# Editing a minibinder against a DUF4224 domain-containing protein

Target, a DUF4224 domain-containing protein: MSDYLTAHELADLVGCKPNRRAAMSRWLDQNHWRYVLDMNGVPKVARAYRDQKLGLSTKPKATRHDAGPNLQAFC

Starting minibinder: NMLAKMFRIELAQLKAELKELLKHPSEKKRIELIQKVNMFQKDVEEAEEKGQIDDKDLDYILENVSKIREGLK

Folding the sequences together gives this model.
């Protein structure tokens, strides 16, 4: 499974057709989502970031078990 | 719609650039064409958002842009 949402998955989140790259990027900007653009101009949102942003993955980092580096948000 | 016709002319020019690139491969020119295609798509999408072309025109143009991107892989 890819570390990034597919265009279809991102389009489902945004509510537009998957080939509407500008609309997806604008929605992400307006809603303060972090993302990067690939070389073809496709917005890439990390799957783990999406889960955290939506409150779907609420596994806090435990200082006793995982004091490693913070998760990197793509931007 | 005059703007939609202008975009289709520009699309034909991008297709011609792809054809020349396939005959005479160049990584530099491939990257430059990708950037032109990205800018073109952005312009077309912005025109649709401003109501200057409709969603049907946008769909047609973007389907053809996708074919150009396949040739750039």
């Amino acid at each position: 499974m890819s570390d990034y949402l597919t265009a279809h998955e991102l389009a489902d989140l945004v509510g537009c057709k998957p080939n509407r790259r500008a609309a997806m990027s604008r929605w992400l900007d307006q809603n303060h989502w972090r993302y990067v653009l690939d070389m073809n101009g496709v917005p890439k949102v990390a799957r783990a970031y999406r889960d955290q942003k939506l409150g779907l993955s609420t596994k806090p980092k435990a200082t006793r078990h995982d004091a490693g580096p913070n998760l990197q948000a793509f931007c | 719609n005059m703007l939609a016709k202008m975009f289709r002319i520009e699309l034909a020019q991008l297709k011609a650039e792809l054809k020349e690139l396939l005959k005479h491969p160049s990584e530099k020119k491939r990257i430059e064409l990708i950037q032109k295609v990205n800018m073109f798509q952005k312009d077309v999408e912005e025109a649709e958002e401003k109501g200057q072309i409709d969603d049907k025109d946008l769909d047609y143009i973007l389907e053809n842009v996708s074919k150009i991107r396949e040739g750039l892989k």

The site is rich in positive charge. The target presents Lys17, Asn19, Arg20 and Asn40 on loops, and Arg21, Ala22, Ala23 and Arg26 on a helix. The binder meets them with helices 2 and 3. All structures here, and every verdict on binding, come from computation rather than measurement.

Each mutant is built on and compared with the baseline, the best design so far. Residues belong to the binder unless marked as the target's.

## 1. R30M+Q41I+R69Y

Q: Arg30 grazes target Met39, Gln41 hydrogen-bonds to target Asn19's backbone, and Arg69 bonds to target Asn40's backbone beside the like-charged target Arg21. What does R30M+Q41I+R69Y do?

A: Computed binding goes down sharply, and no reliable pose emerges. Lost hydrogen bonds may be responsible, but the edits cannot be separated.

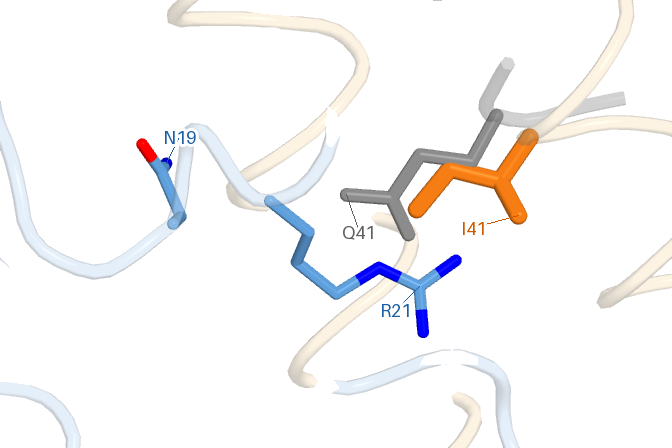
Q41I near target Asn19 and Arg21, with the old side chain gray, the new one orange and target residues blue. Here and below, any dashes link polar atoms that lie close in one sampled model; the text goes by what most predictions agree on, which may be fewer bonds.

## 2. K15F+K42Y

Q: Neither Lys15 on helix 1 nor Lys42 on helix 2 steadily touches the target. Does K15F+K42Y matter?

A: Predicted binding is improved, making this the baseline. Tyr42 rests against target Ala22, while Phe15 makes no lasting contact. Glu45 gains a hydrogen bond to target Ala23's backbone, and Leu62 leaves target Asn19. Either edit could account for the gain.

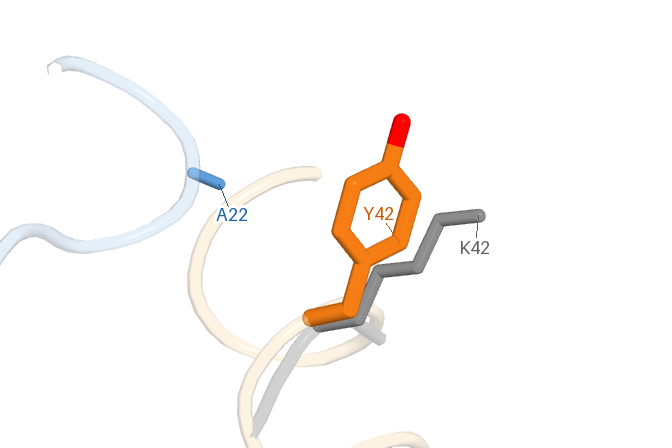
K42Y beside target Ala22.

## 3. Q41R

Q: Gln41, on helix 2, bonds to target Asn19's backbone and lies against target Arg21. How does Q41R fare?

A: It is predicted to destabilize the complex greatly, leaving the binder's placement uncertain. A longer, positive side chain probably fits poorly beside target Arg21.

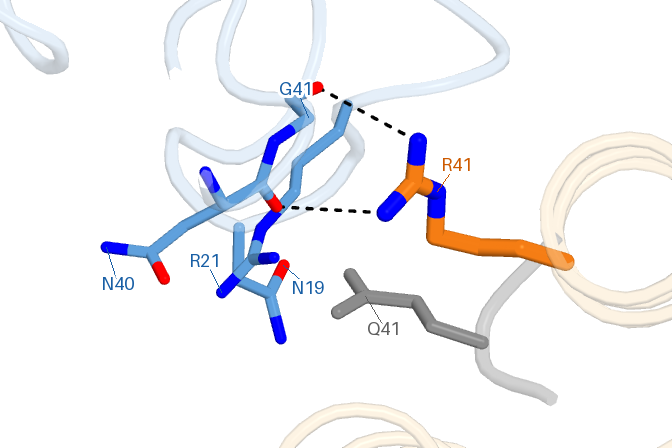
Q41R among target Asn19, Arg21, Asn40 and Gly41.

## 4. E49Y

Q: Glu49, on helix 2, forms a salt bridge with target Arg26. What follows from E49Y?

A: Computed binding goes up, and the edit is kept. Tyr49 lies against target Arg26 while Glu46 takes over the salt bridge. Leu62 regains target Asn19, although Tyr42 loosens from target Ala22 and Glu45 from target Ala23. Aromatic rings pair well with arginine's flat, charged end, which may explain the gain.

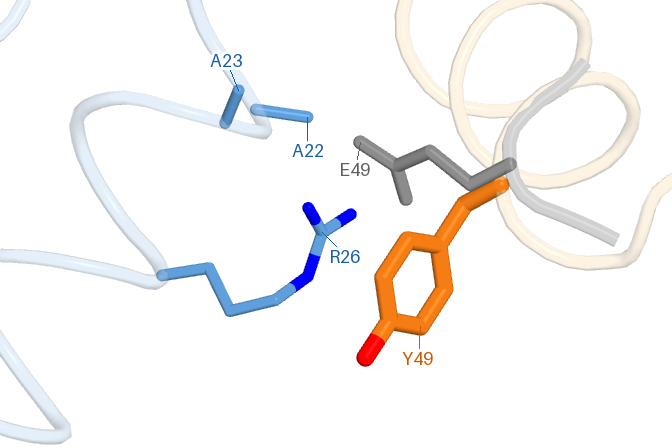
E49Y with target Ala22, Ala23 and Arg26.

## 5. D55Y+K73Q

Q: Asp55, on helix 3, forms salt bridges with target Lys17 and Arg20, while terminal Lys73 has no steady partner. What about D55Y+K73Q?

A: Predicted binding is greatly reduced. Tyr55 lies along target Arg20 and hydrogen-bonds to it, while Gln73 stays free. The salt bridges are gone, though that alone need not explain the drop.

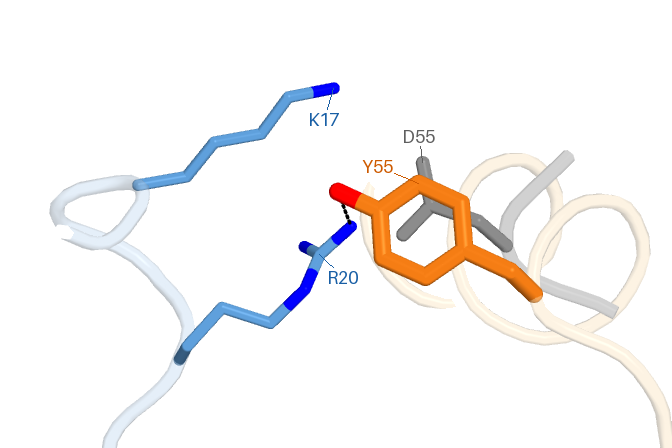
D55Y beside target Lys17 and Arg20.

## 6. Y42K+D55Y+K73Q

Q: Tyr42 only brushes target Ala22. What if it reverts alongside the previous pair, giving Y42K+D55Y+K73Q?

A: This is predicted to stabilize the complex and becomes the baseline. Tyr55 again engages target Arg20, and Lys42 has no steady contact. Asn38 now hydrogen-bonds to target Arg21 and Asn40, and Glu63 pairs with target Lys17. Contacts with target Met39 are lost, as is Glu45's packing against target Arg20.

Only position 42 separates this mutant from the last, so lysine suits this background much better than tyrosine, perhaps by letting the binder settle differently.

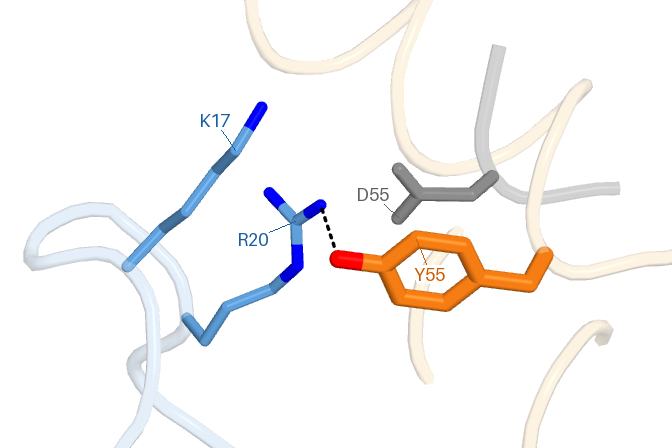
D55Y in this mutant, with target Lys17 and Arg20.

## 7. Q41Y+L58Y

Q: Gln41 contacts target Asn19 and Arg21, and Leu58 on helix 3 leans on target Arg20. What does Q41Y+L58Y bring?

A: Computed binding falls steeply, with no dependable pose. Either ring may be too bulky for its place.

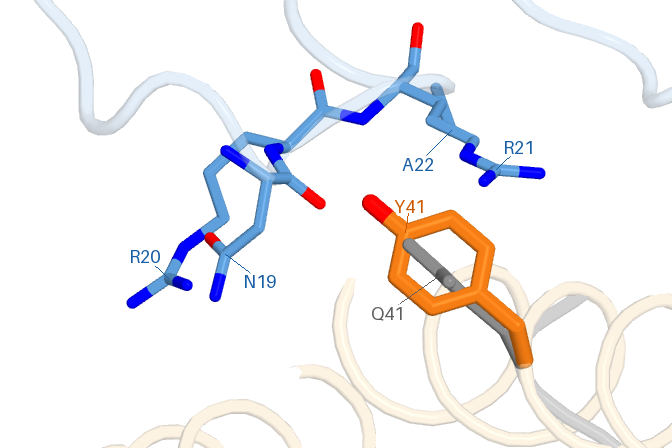
Q41Y laid onto the earlier design's pose, near target Asn19, Arg20, Arg21 and Ala22.

## 8. E45F+E63Y+R69E

Q: Glu45 hydrogen-bonds to the backbone of target Arg21 and Ala22, Glu63 pairs with target Lys17, and Arg69 sits near target Arg21. How does E45F+E63Y+R69E compare?

A: Predicted binding is far weaker, and the pose is unresolved. Phenylalanine cannot make Glu45's hydrogen bonds, one plausible cause among several.

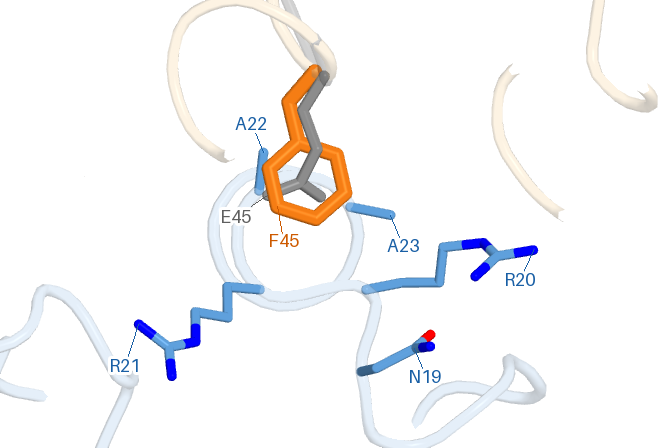
E45F overlaid on the earlier design's pose, with target Asn19 through Ala23.

## 9. S66Q

Q: Ser66, on helix 3, hydrogen-bonds to target Asn19. What is the effect of S66Q?

A: Computed binding goes down. Gln66 finds no steady partner, suggesting that serine's short reach suits this bond.

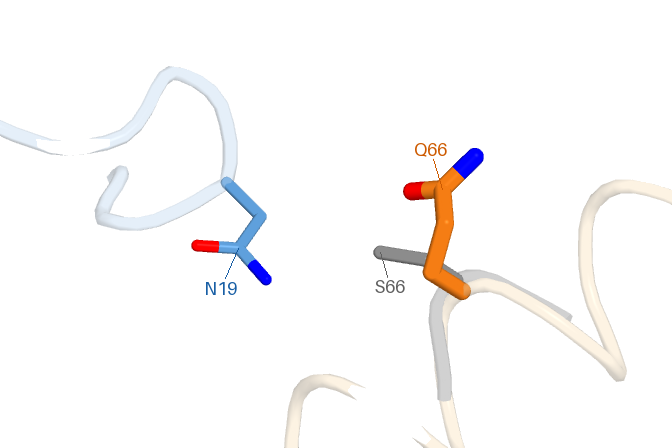
S66Q beside target Asn19.

## 10. Y49F+Y55E+S66D

Q: Tyr49, Tyr55 and Ser66 contact target Arg26, Arg20 and Asn19, respectively. What happens with Y49F+Y55E+S66D?

A: The edits are predicted to destabilize the complex severely. Phe49 still meets target Arg26 and Glu55 pairs with target Lys17 and Arg20, but Asp66 hardly reaches target Asn19. Asn38 shifts back to target Met39, and Leu62 loses target Arg20. Losing serine's hydrogen bond may contribute.

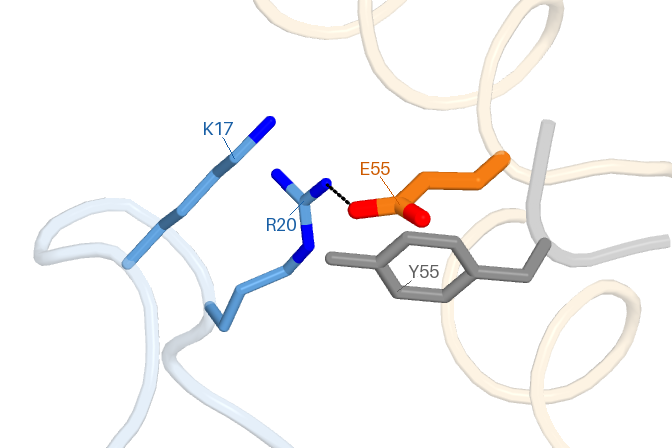
Y55E near target Lys17 and Arg20.

## 11. E45Q

Q: Glu45, on helix 2, bonds to the backbone of target Arg21 and Ala22. What does the similarly sized but neutral E45Q do?

A: Predicted binding drops sharply, and no trustworthy pose remains. Backbone NH groups at the start of a helix favor a negative partner, so the charge probably matters here.

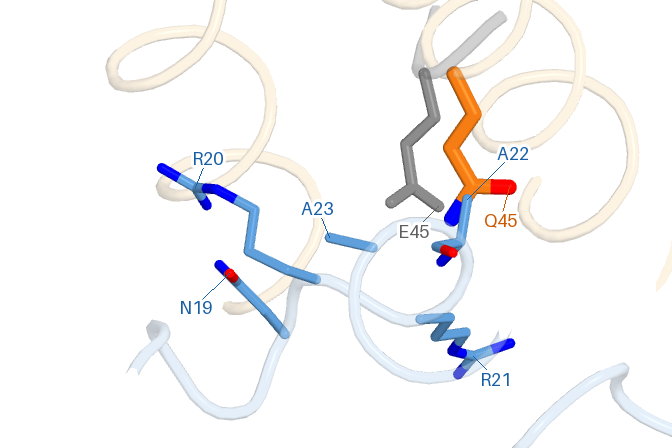
E45Q placed on the earlier design's pose, with target Asn19 through Ala23.

## 12. N38Y

Q: Asn38, on helix 2, hydrogen-bonds to target Arg21 and Asn40. How does N38Y turn out?

A: Computed binding goes far down, without a clear pose. Tyrosine is probably too large to reproduce the small amide's bonds.

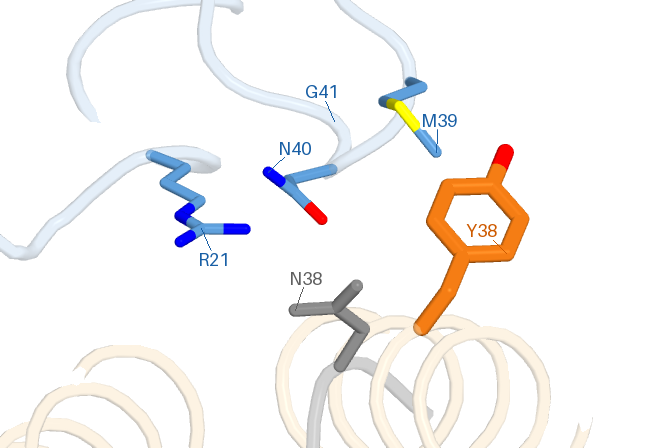
N38Y among target Arg21, Met39, Asn40 and Gly41.

## 13. Q41N+V44T+Y49F

Q: Gln41 reaches target Asn19's backbone, Val44 has no steady target contact, and Tyr49 meets target Arg26. What comes of Q41N+V44T+Y49F?

A: Predicted binding is much reduced, and the placement is uncertain. Asparagine may be too short for Gln41's bond, though the other edits could share the blame.

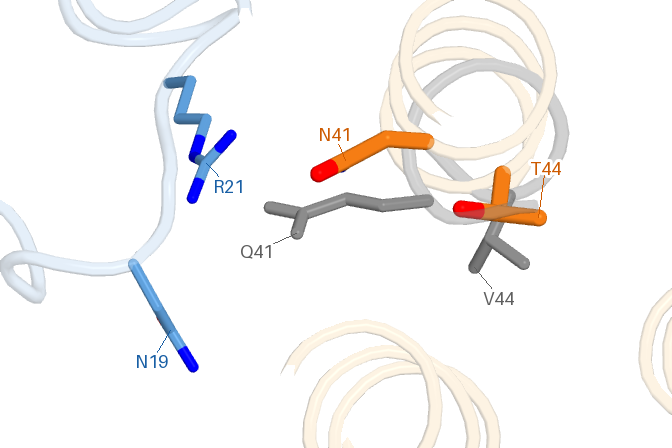
Q41N+V44T near target Asn19 and Arg21.

## 14. E45R+Y49E+L58K

Q: Glu45 holds the target's backbone, while Tyr49 and Leu58 touch target Arg26 and Arg20, respectively. Where does E45R+Y49E+L58K lead?

A: Computed binding plunges, with no convincing pose. The positive site plausibly repels Arg45 and Lys58.

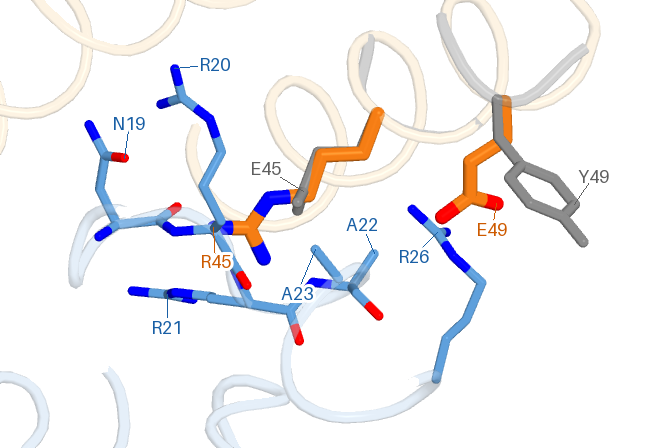
E45R+Y49E laid onto the earlier design's pose, with target Asn19 through Ala23 and Arg26.

## 15. E46N+Y55E

Q: Glu46 has no steady partner in this baseline, and Tyr55 engages target Arg20. What does E46N+Y55E change?

A: Predicted binding is essentially unchanged, so the baseline stays. Asn46 skims target Ala22 and Arg26. Glu55 forms salt bridges with target Lys17 and Arg20, while Glu63 loses its own, and Asn38 trades its hydrogen bonds for one to target Met39. Gains and losses may roughly cancel.

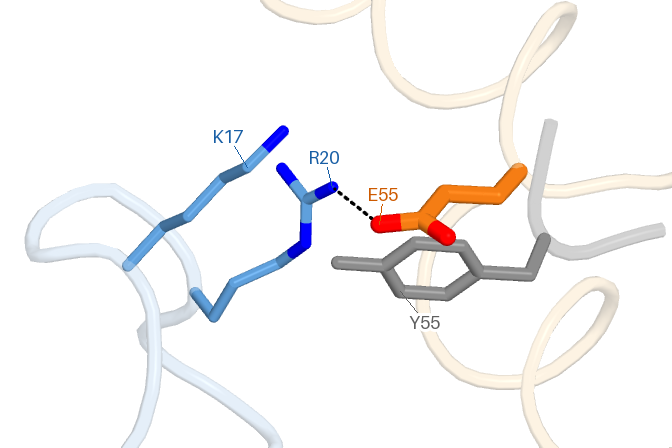
Y55E in this mutant, with target Lys17 and Arg20.

## 16. L62D

Q: Leu62, on helix 3, rests on target Arg20 and bonds through its backbone to target Asn19. What about L62D?

A: It is predicted to destabilize the complex strongly, and no pose can be trusted. Even beside an arginine, nonpolar packing seems to matter more here than an opposite charge.

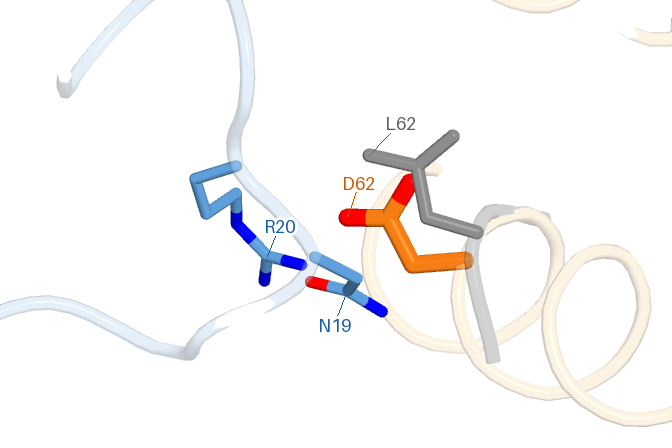
L62D overlaid on the earlier design's pose, near target Asn19 and Arg20.

## 17. Y49E+E63Q+R69E

Q: Tyr49 touches target Arg26, Glu63 pairs with target Lys17, and Arg69 neighbors target Arg21. How does Y49E+E63Q+R69E do?

A: Computed binding goes down heavily, leaving no reliable pose. Losing the ring and the salt bridge may outweigh any relief of repulsion, or R69E may itself be harmful.

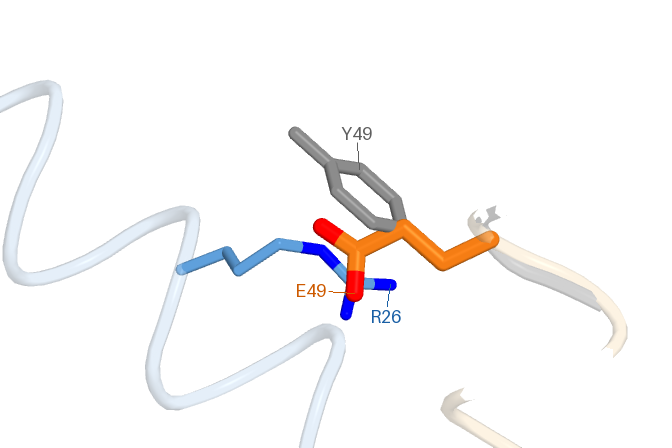
Y49E placed on the earlier design's pose, beside target Arg26.

## What this target wants

The best design is mutant 6, which differs from the start by K15F+E49Y+D55Y+K73Q. Its predicted binding is far better than the start's, and its interface is confidently modelled.

Final sequence: NMLAKMFRIELAQLFAELKELLKHPSEKKRIELIQKVNMFQKDVEEAEYKGQIDYKDLDYILENVSKIREGLQ

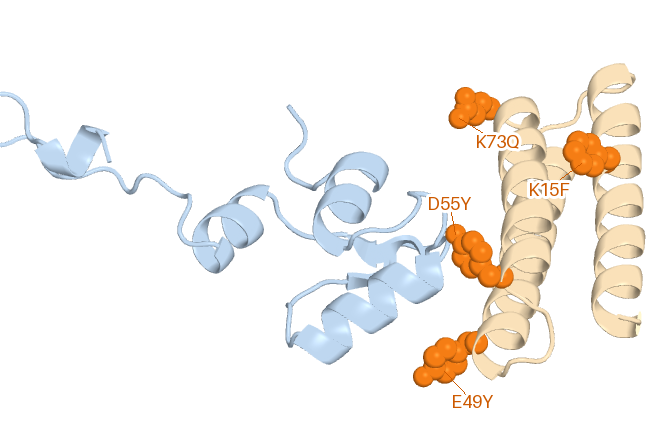
The whole final complex, with the target pale blue, the binder pale orange and side chains that differ from the start as orange spheres.

On helix 2, the predictions favor closely fitted polar side chains: Asn38 at target Arg21 and Asn40, Gln41 at target Asn19's backbone, and negative Glu45 at the backbone of target Arg21 and Ala22. They also prefer tyrosine to glutamate at position 49, against target Arg26.

On helix 3, they favor nonpolar Leu62 on target Arg20 and small Ser66 at target Asn19. Leu58 adds packing, and Asp59 and Glu63 supply salt bridges, although none of these was tested alone. Position 55 appears to accept tyrosine or glutamate, depending on the accompanying edits.

The predictions argue against bulk at position 38, arginine at 41, removing the charge at 45, and combining Tyr42 with D55Y+K73Q. Nor do they reward adding acids indiscriminately: despite its positive charge, this site is modelled to bind best when its arginines also have rings and nonpolar side chains to lie against.